# Minibinder variants against beta-phosphoglucomutase

The target is beta-phosphoglucomutase from Rikenellaceae.

Target sequence: MLQAALFDMDGVIVDNRDAHLRAFAEFARRHGIPGFDTSALLPYFGSTNAVIMGHLFGRDDIPAGEVERLSQEKEAIYRELYDPVMEPAPGLMELLAALRAAGVKIAVGSSAPRVNVDFVLDRCRISRYFDAVASGSEITRSKPDPEVYLLAAKKLDVRPDHCVVFEDAFVGMQAARSAGAKVVALASTFPRETIRQRGDYDLLADGFRDVSIGDLRNLWE

Starting binder: SIYSKQFKSKILLKDFSKAFDKYVEEGLSSKELFEKLKEFLKDNNAYDDSQSPVFADVMEQFFEALR

Backbone model:
């Protein structure tokens, strides 16, 4: 039976891709990297932060501690730039209210640093709906490993197989499935047909307005 | 990457980069950006439907690198 709803953050609670792109551009500008635009990152799709930072600074020997510091600097810029324009995904507030009214526990399960999760929940004015947060600051294995969703379920004191996870990314769907949870795939990042071909989910929806408490309860029938 | 192979064979990387920057400046949702970039490739004869899984891989890697 449904006891908890677990939400990914990036691409689920907010669509913050543009803010992250602008943060990389501003980060490069503050470091005096001339002529940088967001398309300069295209060749480095799927690369680690070390590789991306190496490209930006023209070095292949940046120590891991310095990569971490530079990454934290970029994340701080992201928060600065996103603060004035942030909006929660359409229909999210209504669903959160309905889940709470139904006695369903609510948590975040995100790869993002805790400070970024807290920032989003606070600025969207939705912190009061969430009973727990499991963040990238608390895990050692990233998605598709189930660790973050197992941690979220543990913090809520619920079984993972009584949880539903909201995800937009294929690695996140796999993480949720590996945790034993039900999965709602949201067509916020990828088109429906792409998700049908590549995703692992129990329910596919365009957005939160297309998901009722009844739909979620039916996943255990 | 499969993205690099696609662009080198069909269109100049700088033309794709300009389209990418334009679409980002338009403030599109991630799904809208996905569709616009696919349309750009189709309009330049750099994409057919058999490449859909490859394009999805490239875009997934892109979105994950940003977080």
């Amino acid at each position: 039976m449904l006891q908890a709803a677990l939400f990914d953050m990036d691409g689920v609670i907010v669509d913050n891709r543009d803010a992250h792109l602008r943060a990389f551009a501003e980060f490069a500008r503050r470091h005096g990297i001339p002529g940088f635009d967001t398309s300069a990152l295209l060749p480095y799709f799927g690369s680690t932060n070390a590789v991306i930072m190496g490209h930006l600074f023209g070095r292949d020997d940046i120590p891991a501690g310095e990569v971490e510091r530079l990454s934290q600097e970029k994340e701080a810029i992201y928060r600065e730039l996103y603060d004035p324009v942030m909006e929660p995904a359409p229909g999210l507030m209504e669903l959160l209210a309905a889940l709470r009214a139904a006695g369903v526990k609510i948590a975040v399960g995100s790869s993002a640093p805790r400070v970024n999760v807290d920032f989003v929940l606070d600025r969207c004015r939705i912190s009061r709906y969430f009973d727990a947060v499991a963040s990238g600051s608390e895990i050692t294995r990233s998605k598709p490993d189930p660790e973050v969703y197992l941690l979220a379920a543990k913090k809520l004191d619920v079984r993972p197989d009584h949880c539903v996870v909201f995800e937009d990314a294929f690695v996140g769907m796999q993480a949720a499935r590996s945790a034993g949870a039900k999965v709602v795939a949201l067509a916020s990042t990828f088109p429906r047909e792409t998700i049908r071909q590549r995703g692992d989910y129990d329910l596919l929806a365009d957005g939160f307005r297309d998901v009722s408490i009844g739909d979620l309860r039916n996943l255990w029938e | 990457s499969i993205y690099s192979k696609q662009f080198k064979s069909k269109i100049l990387l700088k033309d794709f980069s300009k389209a990418f920057d334009k679409y980002v400046e338009e403030g599109l949702s991630s799904k809208e950006l996905f569709e616009k970039l696919k349309e750009f490739l189709k309009d330049n004869n750099a994409y057919d439907d058999s490449q859909s899984p490859v394009f999805a891989d490239v875009m997934e890697q892109f979105f994950e690198a940003l977080r």

Every structure and effect described here comes from a model's prediction of the interface, not from measurement.

## 1. E25Q

Binder E25, in helix 2, has no stable contact with the target. The variant ranks about level with the start, which remains the running best. Glutamine finds no partner either, so this charge seems to matter little.

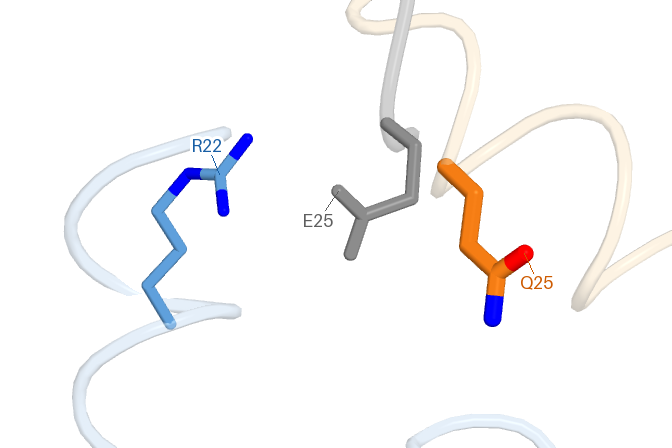
E25Q near target R22, with the old side chain gray, the new one orange and target residues blue. These views use one predicted model apiece and draw its polar contacts as dashes; the text goes by what most predictions agree on, which may be fewer bonds.

## 2. E35Y

In helix 3, binder E35 rests against target P191. The calculation is essentially indifferent to tyrosine, so E35 stays. The variant's placement is too uncertain to say what the ring touches.

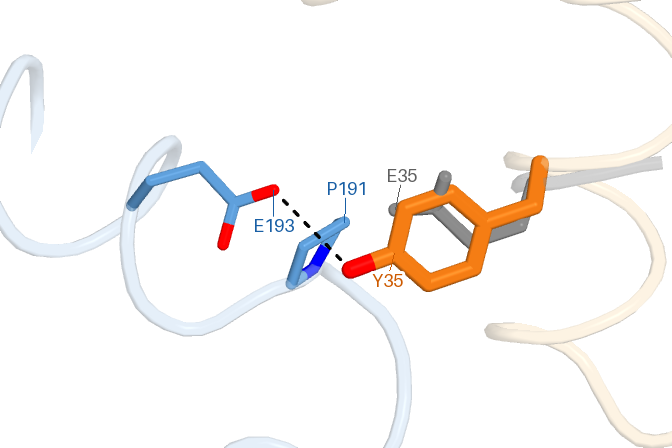
E35Y with target P191 and E193.

## 3. S30T

Binder S30, in helix 3, hydrogen-bonds to target D15 and lies against T189. Threonine is predicted to weaken binding. Its extra methyl group may crowd a snug polar site, though without a reliable pose this is conjecture.

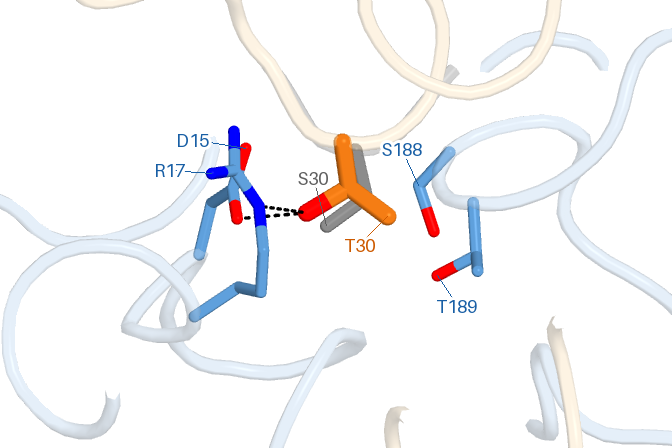
S30T with target D15, R17 and T189.

## 4. K31T

Binder K31, also in helix 3, hydrogen-bonds to the backbone of target A187 and touches T189, F190 and P191. The calculation strongly favors threonine, and this variant becomes the running best.

T31 keeps that packing and trades the A187 bond for a backbone-to-backbone bond with target T189. A shorter side chain probably lets the helix settle closer to this loop. Binder R67 also gains a bond to T189, while binder Y3 and F62 gain packing and F16 and F20 lose some.

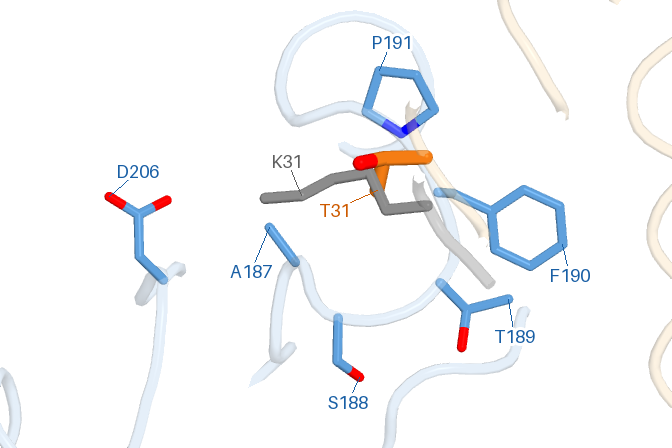
K31T beside target A187, T189, F190 and P191.

## 5. R67K

The binder's terminal R67 forms a salt bridge with target D168 and hydrogen-bonds to T189 and the D10 backbone. With lysine, the design ranks far lower. K67 pairs with target D8 and D168 and keeps the D10 bond, but loses T189. Charge alone is apparently insufficient: arginine's broad guanidinium group can bridge partners that a single amine cannot.

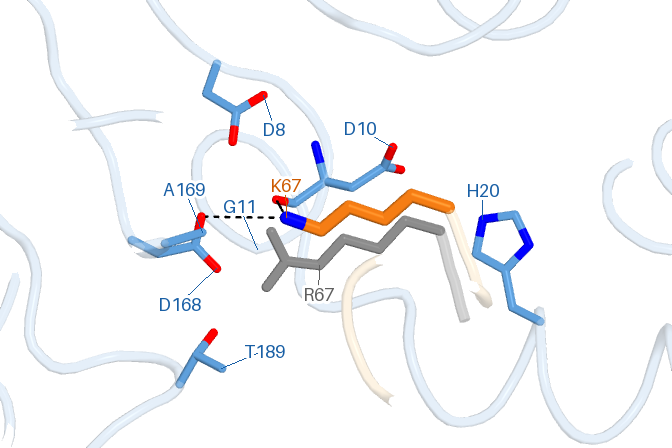
R67K among target D8, D10, D168 and T189.

## 6. F63D

In helix 4, binder F63 nestles against target R17, T189 and F190. Aspartate makes the design much less likely to bind, by the model. No dependable pose emerges, but replacing a large ring with a small carboxylate probably sacrifices packing and puts charge in a partly nonpolar site.

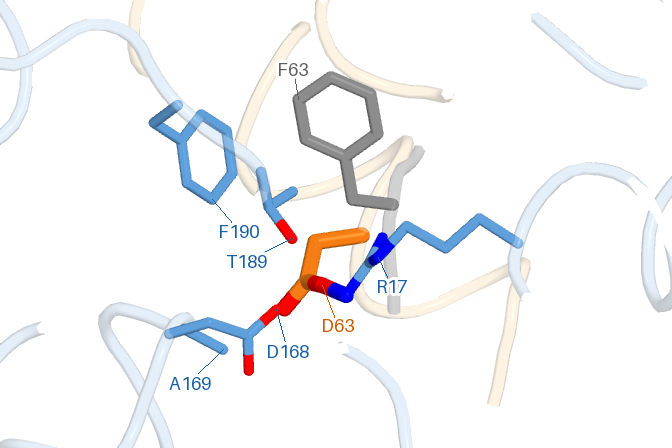
F63D with target R17, D168, T189 and F190.

## 7. D21V

Binder D21, in helix 2, hydrogen-bonds to target S39 and sits near the negatively charged target D37. Valine outperforms it in silico and joins K31T in the running best.

V21 packs against target L21, T38 and S39, and binder V24 now reaches target R17 and D18. Relief of charge repulsion and added packing plausibly outweigh the lost hydrogen bond.

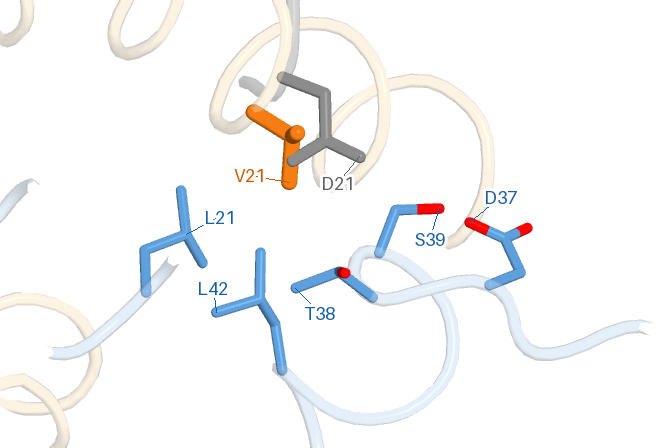
D21V with target L21, D37, T38 and S39.

## 8. Q61N

Binder Q61, in helix 4, touches target G46. The asparagine variant ranks lower. N61 has no persistent contact, suggesting that the same amide on a side chain one carbon shorter cannot reach the target loop.

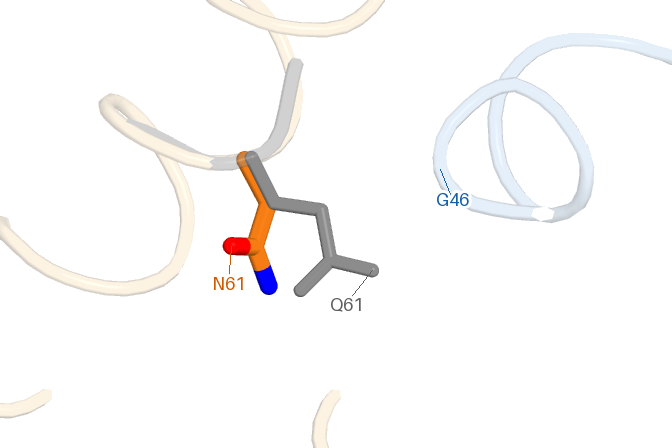
Q61N beside target G46.

## 9. L28Q

Binder L28 lies in a loop, where its backbone hydrogen-bonds to target R17. Glutamine is predicted to weaken binding greatly. That bond disappears, along with contacts from binder T31 and R67 to target T189. Since glutamine has the same backbone atoms, leucine's side chain probably helps hold the loop in position.

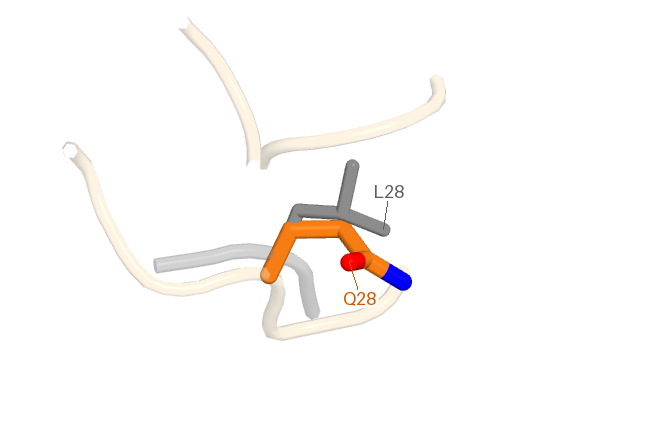
L28Q, with no target residue close enough to draw.

## 10. F34P

In helix 3, binder F34 covers target F190, P191 and T194. Proline underperforms by a wide margin in silico. P34 makes no lasting contact, and the binder adopts a different pose. Losing the ring and distorting the helix, since proline lacks a backbone NH, could both contribute.

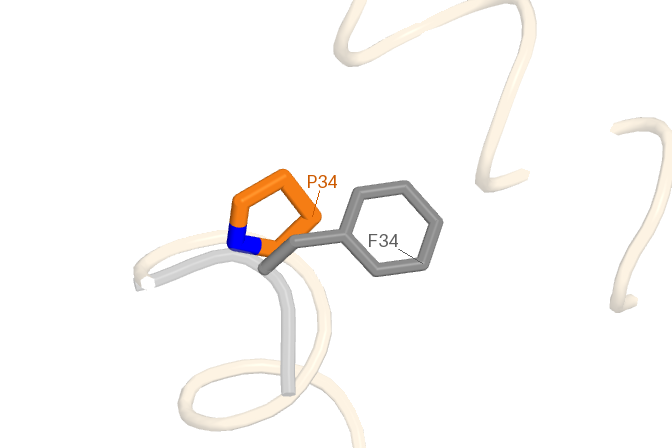
F34P with the old binder laid onto the new pose and no target residue near enough to draw.

## 11. F20V

Binder F20, in helix 2, leans on target L42. Valine leaves the ranking about the same and is not carried forward. It still touches L42, so a smaller nonpolar group appears sufficient here.

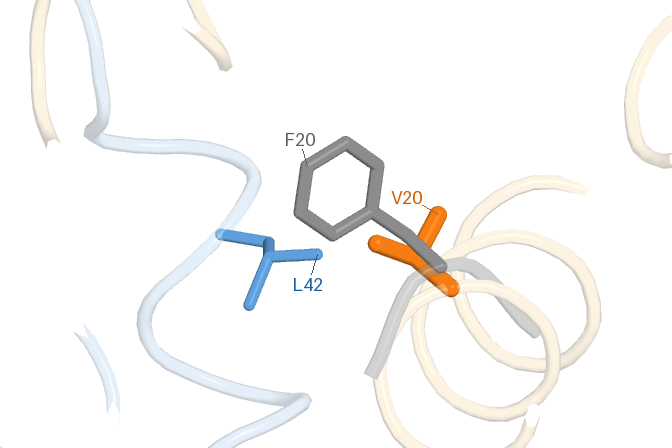
F20V beside target L42.

## 12. E60R

Binder E60, in helix 4, hydrogen-bonds to the backbone of target F170 and V171 and packs against F170 and F190. Arginine is strongly disfavored by the calculation. It retains the packing but loses both bonds, and binder L28 and S30 release target R17. The likely cause is that a carboxylate accepts hydrogen bonds from backbone NH groups, which arginine's side chain cannot do.

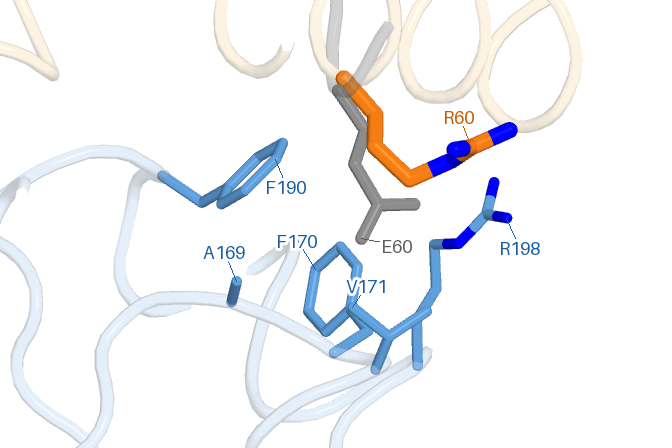
E60R with target F170, V171, F190 and R198.

## 13. S29D

Binder S29, in the loop before helix 3, only grazes target R17. The aspartate variant ranks far below the running best. D29 forms no salt bridge with R17, and binder L28 and S30 lose their bonds to it. Serine may support a loop shape that its neighbors depend on.

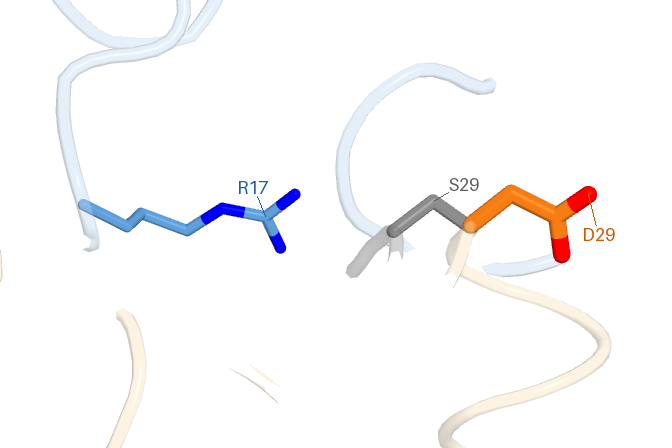
S29D near target R17.

## 14. L66I

Near the binder's C terminus, L66 fits against target R17, H20, L21 and F45. By the model, the isoleucine variant is less likely to bind. It loses H20 while keeping the others, perhaps because branching nearer the backbone fills this site less well.

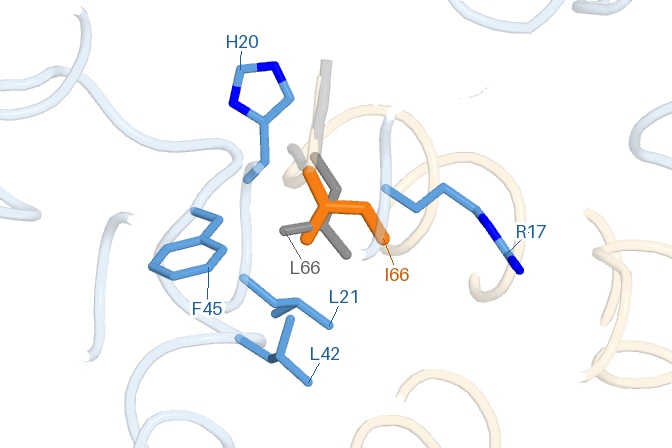
L66I among target R17, H20, L21 and F45.

## 15. I11Q

Binder I11, in helix 2, makes no consistent target contact. Glutamine is predicted to strengthen binding and enters the running best alongside K31T and D21V. Q11 does not engage the target either, so the contacts leave this gain unexplained.

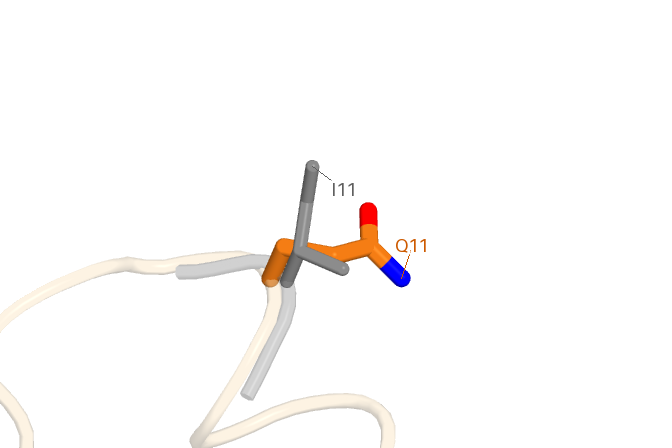
I11Q, with no target residue within drawing range.

## 16. A56E

In helix 4, binder A56 touches target R198. Glutamate performs about equally in silico, so alanine stays. E56 adds a salt bridge to R198 and packing against target T194, but the cost of dehydrating and ordering a flexible, charged side chain may cancel the benefit.

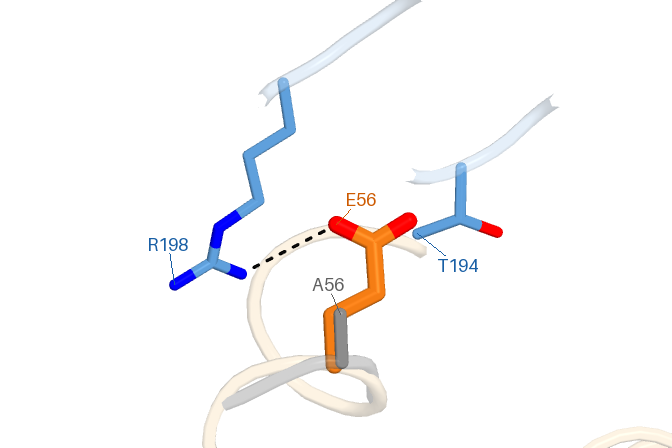
A56E with target T194 and R198.

## 17. E60I

Binder E60 still bonds to the backbone of target F170 and V171. Isoleucine is predicted to weaken binding sharply. It packs against target F170, F190 and R198, but those bonds vanish, as do the bonds from binder L28 and S30 to target R17. Nonpolar contact seems a poor replacement for the carboxylate.

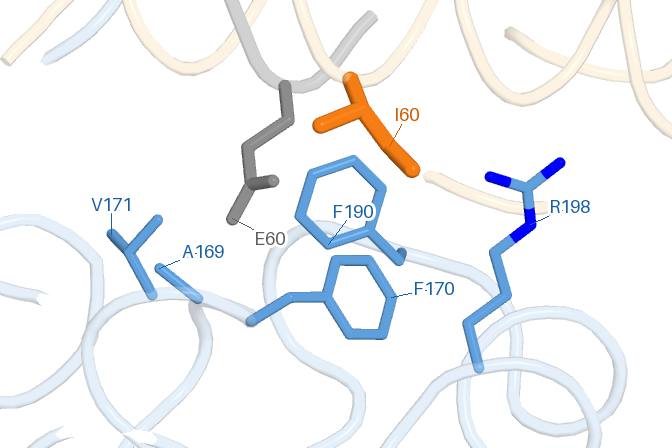
E60I with target F170, V171, F190 and R198.

## 18. E60Y

This substitution puts tyrosine in place of the same binder glutamate, with its bonds to target F170 and V171. The variant ranks much lower. Y60 touches target V171 and F190, but its hydroxyl restores neither bond. Arginine, isoleucine and tyrosine all lose these bonds and the link from binder L28 to target R17, suggesting that E60 helps seat the wider interface.

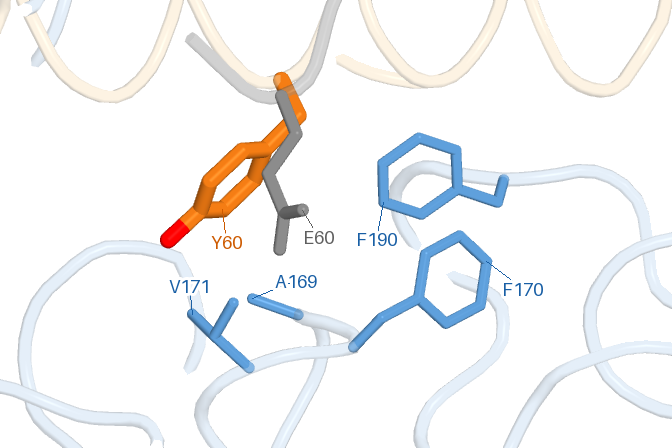
E60Y with target F170, V171 and F190.

## The overall best and what the target wants

The best design carries I11Q, D21V and K31T. It ranks far above the start, and its interface is predicted with confidence.

Final binder: SIYSKQFKSKQLLKDFSKAFVKYVEEGLSSTELFEKLKEFLKDNNAYDDSQSPVFADVMEQFFEALR

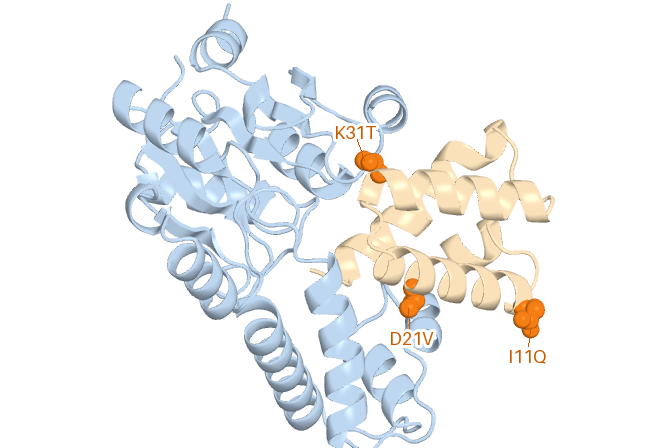
The final complex, with the target pale blue, the binder pale orange and side chains that differ from the start as orange spheres.

The predictions favor specific polar anchors on the binder: glutamate at 60 for the backbone of target F170 and V171, arginine at 67 for target D10, D168 and T189, and threonine rather than lysine at 31, against target T189. They also favor aromatic rings at binder positions 34 and 63 around target F190, leucine at 66 and the reach of glutamine at 61. At binder position 21, near target D37, valine is preferred to an acid.

Binder L28, S29 and S30 are best retained, probably because they shape the approach to target R17, and Q11 is favored for no evident interface reason. Binder positions 20, 25, 35 and 56 tolerate the substitutions tried. The calculations argue against proline at 34, against trading backbone hydrogen bonds for bulk, and against assuming that a similar side chain can stand in at a closely fitted site.